Researcher: The target is a response regulator transcription factor from a Deltaproteobacteria bacterium, possibly just one domain of it.

Target sequence: MRVLLVDDHTLFRQGLRTLLEKHGAFQVVGEAEDGRSAVKLVEQFHPDIVVMDIAMKGLNGIEATRQVRQRFPRTQVVVLSMHLLESYVRQALESGAAGYLLKSAAGNELIAALESVRNGGSYFSAPVSRMIVEGYLETNRAAKAEKLSILTPREREVLQLIAEGNSYKEIAAALKISPKTVGQHRERLMQKLHCRRTAELVKYALREGLTPAIE

Starting binder: QMSPAERYLFIVFQVLVQEPASAQLSKEGFEKLKEGFEDLKKRNPEFAKILEEIFEEIARRYEEQ

The predicted pose of the binder on its target:
Amino acid sequence: MRVLLVDDHTLFRQGLRTLLEKHGAFQVVGEAEDGRSAVKLVEQFHPDIVVMDIAMKGLNGIEATRQVRQRFPRTQVVVLSMHLLESYVRQALESGAAGYLLKSAAGNELIAALESVRNGGSYFSAPVSRMIVEGYLETNRAAKAEKLSILTPREREVLQLIAEGNSYKEIAAALKISPKTVGQHRERLMQKLHCRRTAELVKYALREGLTPAIE
Amino acid sequence: QMSPAERYLFIVFQVLVQEPASAQLSKEGFEKLKEGFEDLKKRNPEFAKILEEIFEEIARRYEEQ
């Protein structure tokens, strides 16, 4: 099984590589430290599975998962996270992830998760499974999923970067597009989300967990 | 290919069947689940047939609590 590892923490990523290679059933075909590079490497290597860290600078792991799943439907994604957060679990599922693990559990659970996903299944530990059910039943999750799905991949990237406090110039540089194009995406975001001010976009992104809480 | 909402409901059904001791449904929770399944039957009847036995098992367990 061919695996791409995506995590911006070098020592942790090296530990995952060692774990997978020692097991012998998995070949690490590439590594990335950000979501944009991850998407490029999926296109280049066509891995069977991506192990995707959720919290990375630039394109976050949720958005990267969505792009991988849309463009490369034969590549499955298992998401890793430092924390068990309902909004992150919900968004990982809506983006098409086949699994969700805590980084603290990766040493014990990663092999079993990859084997389940290889066999066409999914992998969620009991705490994650409980959050999935409770999240569906307590709010209108279908309506929220459809609202995020009306944004293009680029529009979602722009929304995340706005919420992280980047200027138009910084966003343009990060996405390798013109500041005018950033403004066009922002205007479309405002229309699609029925927002009139940037502060509303930021509040929306934070409430939906598109970016980490302020630390 | 399923919509994001259909996929979410499918996963919810799988979790409830696989982990019955960890999943307890309130009356409101069961009613929401039933509404989601009824909407699926209208929007994607072939996929709803695949899930029908799973839904019936969920409903049976709810009635037994």

Modeller: All structures and binding changes here are computational predictions, not measurements.

Researcher: The first step is Y8D/V15F/K32R, with two changes in the binder's first helix and one in its second. The starting design has no reliable pose, so the old residues have no assignable contacts. Is this positive, negative or null for affinity?

Modeller: Negative, by prediction. The variant has no reliable pose either, so contacts cannot explain the decline, and no single change can be blamed. The starting sequence remains the working design.

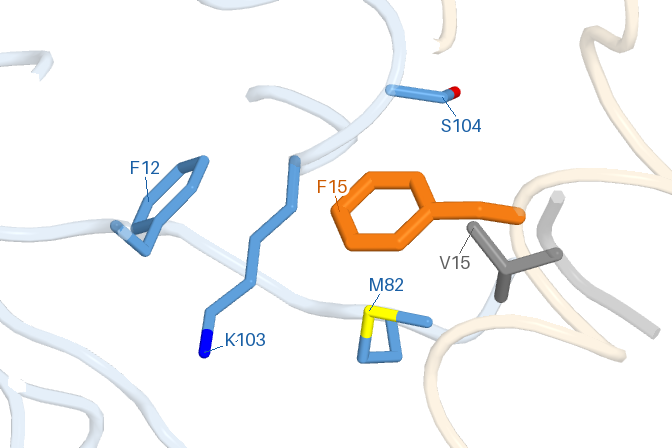
V15F near target F12, M82, K103 and S104, with the old binder overlaid on the new pose, the old side chain gray, the new one orange and target residues blue. Dashes in these pictures mark polar contacts in a single prediction; the text counts only contacts that most of the models share.

Researcher: L9G removes a side chain from the first helix, again with no known contacts. How does it rank against the working design?

Modeller: Below it in predicted binding, so L9 stays. The pose is still uncertain. Glycine tends to destabilize helices, which may be the cost here.

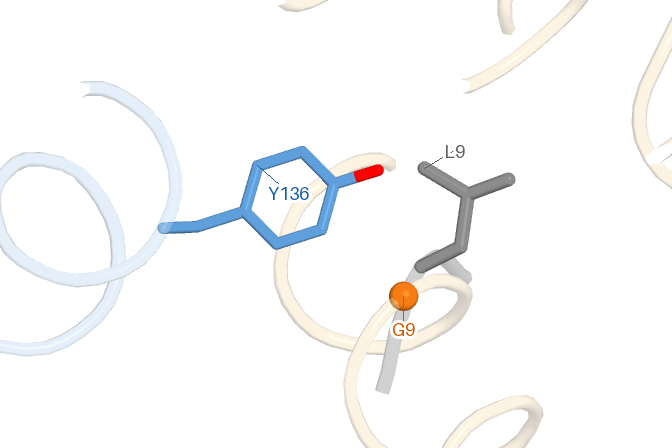
L9G beside target Y136.

Researcher: E19R reverses a charge in the loop after the first helix, where the glutamate has no assignable partner. Is complex formation favoured or disfavoured?

Modeller: Favoured in the model, and E19R enters the working design. A credible pose now appears. Binder R19 forms a salt bridge with target E109, hydrogen bonds to Y123 and the backbone of F124, and lies against S125 and A126. Arginine's long, positive side chain probably suits this mix of an acid and hydrogen bond acceptors, whereas glutamate would be repelled by E109.

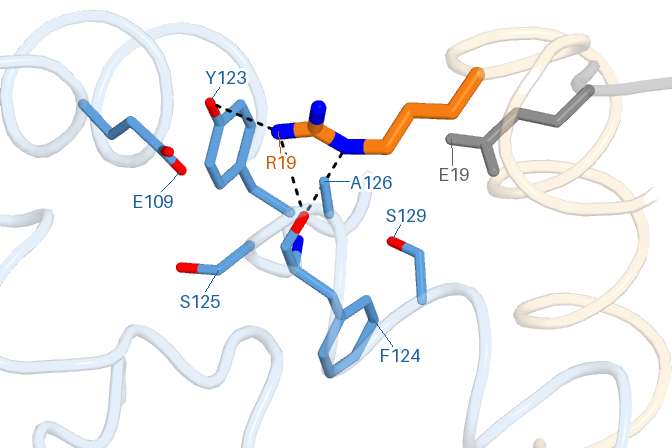
E19R with target E109, Y123, F124, S125, A126 and S129.

Researcher: Binder R7, in the first helix, hydrogen bonds to the backbone of target L93, G96 and A97 and rests on G96. Does R7Y give the target a stronger partner?

Modeller: No, a roughly equivalent one is predicted, and R7 stays. Tyrosine keeps a hydrogen bond to the A97 backbone and packs against L93 and G96, while binder P4 gains contact with target E94. The added packing may offset the lost hydrogen bonds.

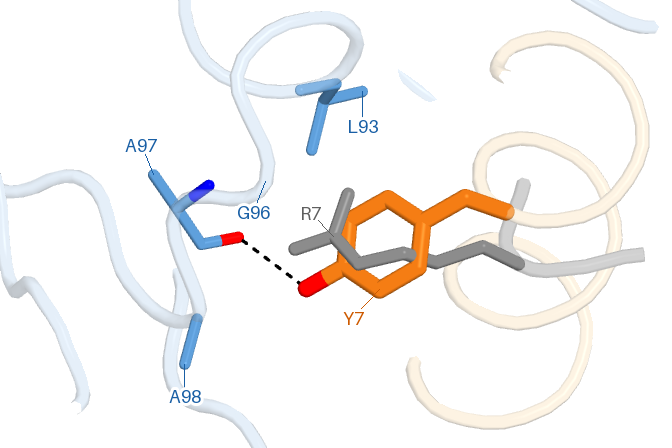
R7Y with target L93, G96, A97 and A98.

Researcher: One helical turn along, binder I11 nestles against target L93, F124 and I132. Does I11F bring about stronger binding?

Modeller: No, predicted binding weakens sharply, so I11 is retained. The variant cannot be placed with confidence. Both side chains are hydrophobic, so the likely problem is shape: a rigid ring may not fit where isoleucine does.

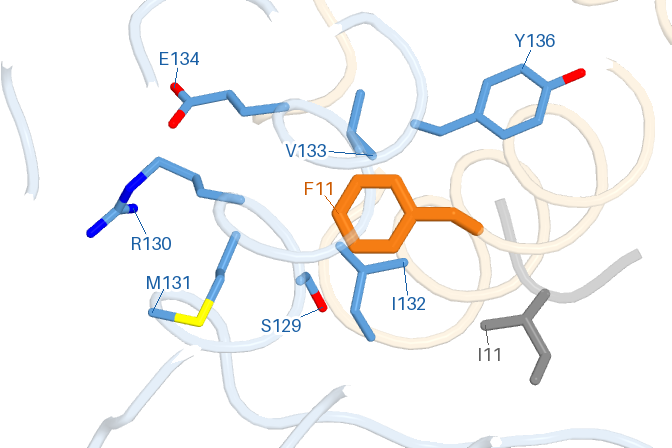
I11F overlaid on the earlier pose, near target S129 through E134 and Y136.

Researcher: Its neighbour V12 leans on target Y136. What is the expected outcome of V12I?

Modeller: Probably diminished binding, and V12 stays. The model no longer settles on a pose. Isoleucine adds just one carbon, so there may be little spare room against Y136, though no new contacts are available to confirm that.

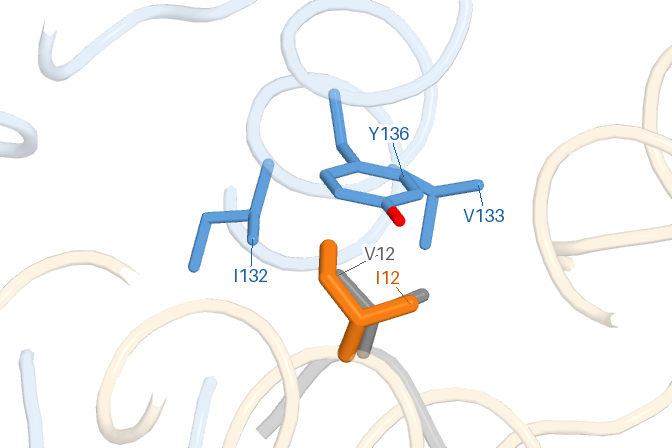
V12I with target I132, V133 and Y136.

Researcher: In the binder's second helix, K32 lies against target L137. Would you rate K32I positive, negative or null?

Modeller: Positive for predicted affinity, and it joins the working design. I32 touches both L137 and N140. Elsewhere on that helix, binder E28 gains a salt bridge with target R141, and binder E35 packs and pairs its charge with target R207. A nonpolar side chain plausibly suits L137, and removing a positive charge may help the helix approach those arginines.

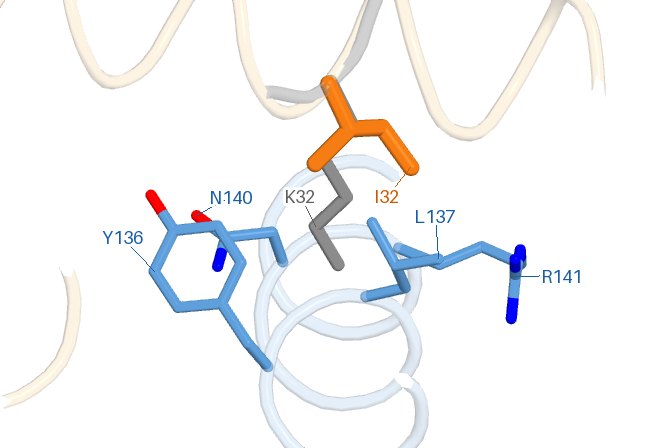
K32I with target Y136, L137, N140 and R141, the old binder overlaid on the new pose.

Researcher: R7Y comes up again, now with I32 present. Binder R7 hydrogen bonds to the backbone of target L93 and A97 and rests on G96. Where does this variant rank?

Modeller: Far below the working design in predicted binding, so R7 stays. No dependable pose remains. The same change was neutral before K32I, and the contacts do not explain the difference. Perhaps the binder now sits in a way that leaves tyrosine unable to compensate for arginine's hydrogen bonds.

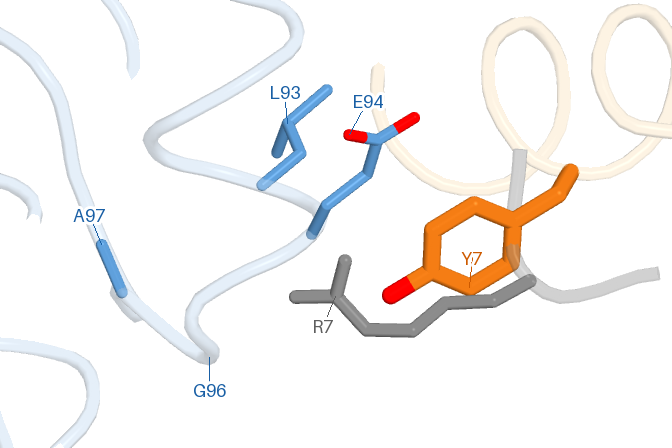
R7Y with target L93, E94, G96 and A97.

Researcher: Binder A23, in the loop between the first two helices, only grazes target V133. Does A23F favour or disfavour the complex?

Modeller: The prediction strongly disfavours it, and alanine is kept. The pose becomes unreliable. A light contact need not mean there is room to fill, and this arrangement of the loop may not accommodate a ring.

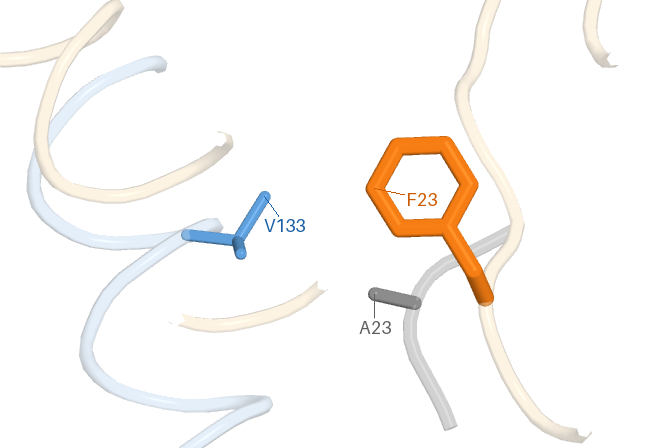
A23F overlaid on the earlier pose, beside target V133.

Researcher: Binder E28, in the second helix, lies against target R141 and forms a salt bridge with it. Does E28W make a stronger partner?

Modeller: No, a much weaker one in the model, so E28 stays. The variant has no trustworthy pose. Tryptophan can stack on arginine, but here it removes a complementary charge and adds considerable bulk, and either could be responsible.

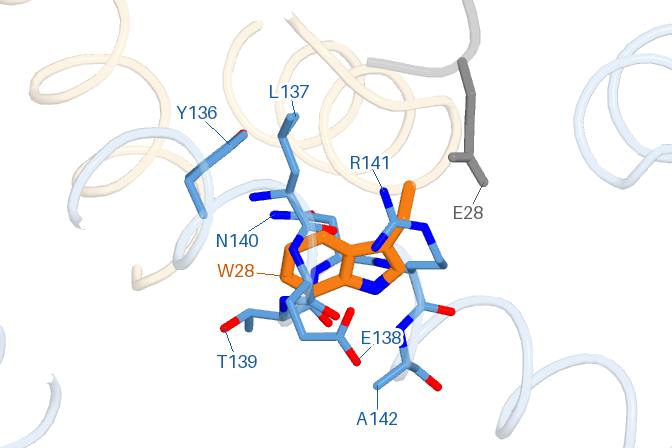
E28W overlaid on the earlier pose, near target Y136 through A142.

Researcher: Binder R7 still bonds to the backbone of target L93 and A97 and touches G96. Does R7L strengthen binding?

Modeller: No, computed binding falls steeply, and R7 is kept. The pose is again uncertain. Leucine's side chain cannot donate hydrogen bonds at all. Together with tyrosine's mixed showing, this suggests that arginine's reach and multiple donors make it the dependable match for this stretch of backbone.

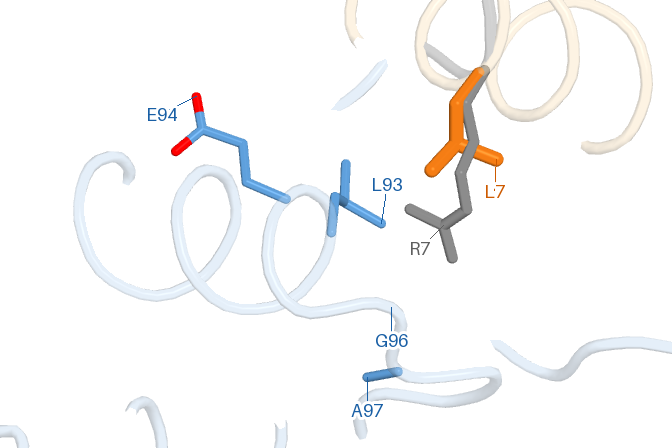
R7L overlaid on the earlier pose, near target L93, E94, G96 and A97.

Researcher: Binder V15, in the first helix, touches target S129. What do you expect from V15I?

Modeller: Probably improved binding, and it goes into the working design. I15 keeps S129 and also reaches F124, I132 and V133. Binder R19 recovers its hydrogen bond to target Y123, while binder I11 loses touch with I132. The extra carbon seems to fill a mostly hydrophobic hollow. The same substitution was predicted to hurt at position 12, so its value appears to depend on local space.

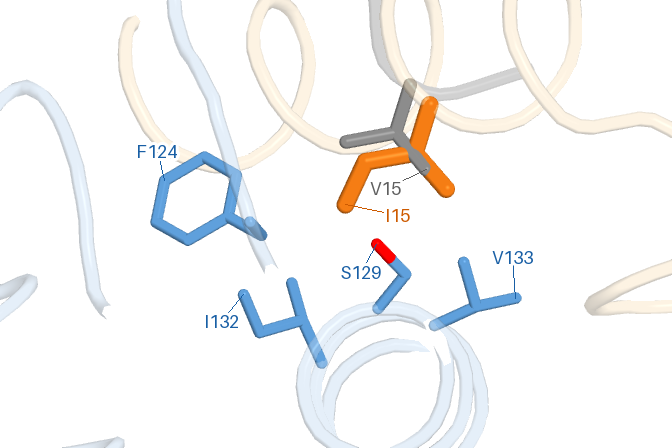
V15I with target F124, S129, I132 and V133.

Researcher: With I15 in place, the binder's loop residue A23 sits against target V133. Is A23F positive, negative or null here?

Modeller: Strongly negative, by prediction, so A23 remains. Once more there is no convincing pose. Alanine already meets V133, and a much larger side chain may crowd it in this version of the complex.

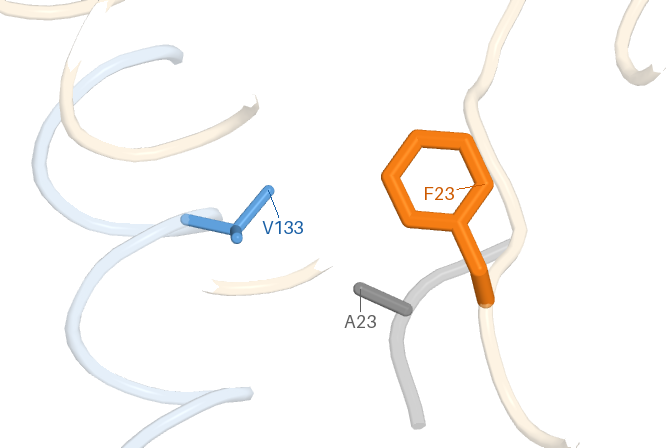
A23F beside target V133, with the variant overlaid on the earlier pose.

Researcher: The next step is G29D/G36N/I50R. In the binder's second helix, G29 just brushes target L137 and G36 just brushes Y136. I50, in the third helix, has no consistent target contact. How does the variant rank?

Modeller: Above the working design in predicted binding, and all three changes are carried forward. D29 packs against L137 and forms a salt bridge with target R141, while N36 hydrogen bonds to Y136 and N140. R50 has no lasting contact either. Binder E28 gives up its salt bridge with R141, and I32 loses contact with L137. Replacing the glycines may supply polar partners and steady the helix, but the changes come together, so none can take the credit alone.

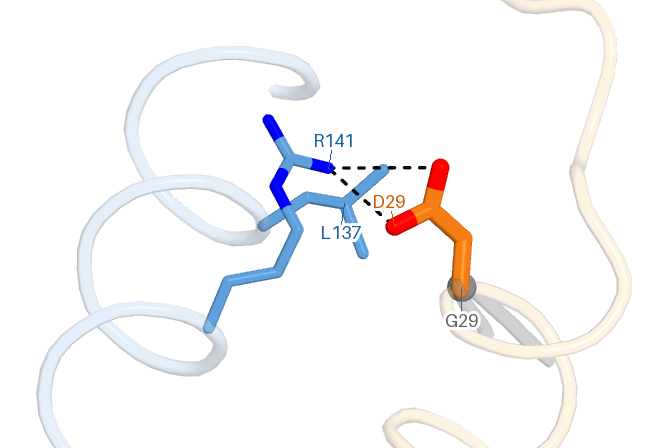
G29D with target L137 and R141.

Researcher: In this background, binder A23 is back to skimming target V133. Is complex formation favoured or disfavoured by A23F?

Modeller: Neither; the prediction is about unchanged, and A23 stays. This time F23 settles against target S129, R130 and V133. Binder V12 gains contact with V133 and binder Q18 hydrogen bonds to target S116, but binder L16 loses V133 and E28 stops packing on R141. The revised second helix may hold the complex well enough to tolerate the ring, which seems to trade some contacts for others without a net gain.

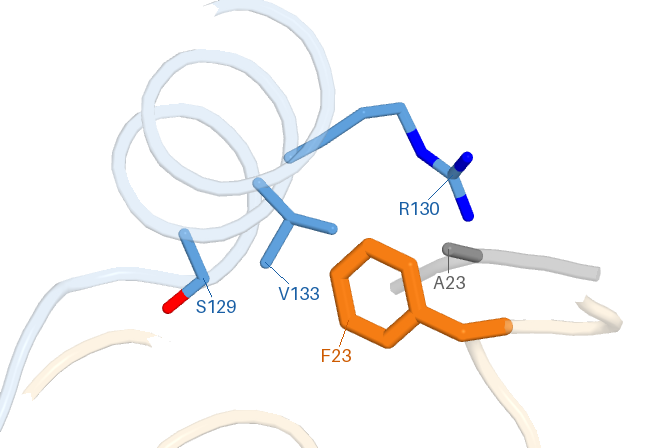
A23F with target S129, R130 and V133.

Researcher: Binder E52, in the third helix, makes no persistent contact with the target. Does E52T give a stronger partner?

Modeller: No, an equivalent one is expected, and E52 is kept. Threonine makes no persistent contact either, so the position probably lies outside the interface.

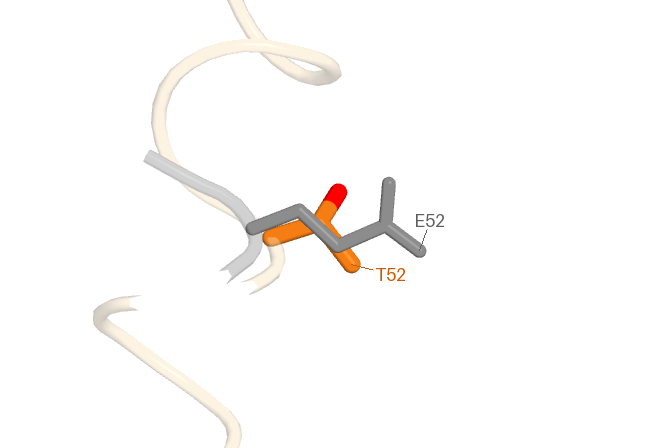
E52T, with no target residue close enough to be drawn.

Researcher: Which design is best overall?

Modeller: The one carrying V15I/E19R/G29D/K32I/G36N/I50R. Its predicted binding is far better than that of the start, and its interface is modelled with confidence.

Final binder: QMSPAERYLFIVFQILVQRPASAQLSKEDFEILKENFEDLKKRNPEFAKRLEEIFEEIARRYEEQ

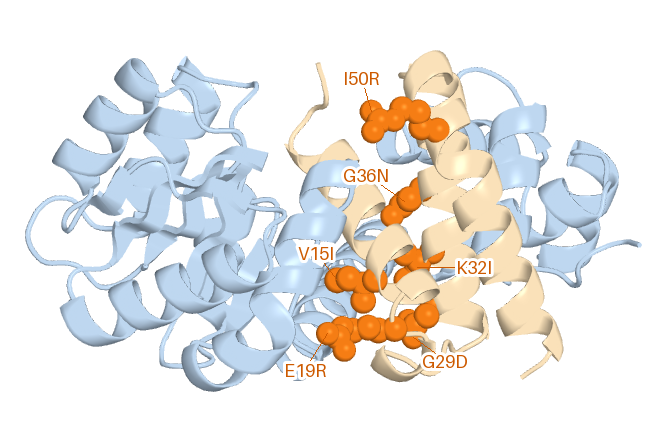
The whole final complex, with the target pale blue, the binder pale orange and side chains that differ from the start as orange spheres.

Researcher: What does this target want from a binder?

Modeller: The predictions favour a closely fitted hydrophobic centre. On the binder's first helix, I11 meets target F124, I15 lies among F124, S129, I132 and V133, and L16 covers V133. Binder Y8, L9, V12 and L33 gather around target Y136. The preferred sizes are isoleucine at 11 and 15 and valine at 12.

Around that centre, they favour hydrogen bond donors: arginine at binder position 7 for the backbone of target L93 and A97, and arginine at 19 for Y123 and the F124 backbone, near the acidic E109. Binder Q14 also bonds to target S122.

On the second helix, they favour acids facing the target's basic residues, with binder D29 paired to R141 and E28 to K144. Nonpolar I32 rests on target N140 and R141, and N36 bonds to Y136 and N140, although D29 and N36 are only assessed as part of a group. Binder E35 touches target R207 but sits near the like charge of E208. Positions 50 and 52 make no steady contact.

The predictions argue against giving up arginine at 7, enlarging 11 or 12, or placing glycine at 9 or tryptophan at 28. Phenylalanine at 23 is neutral at best, and a change tolerated in one background can be very costly in another.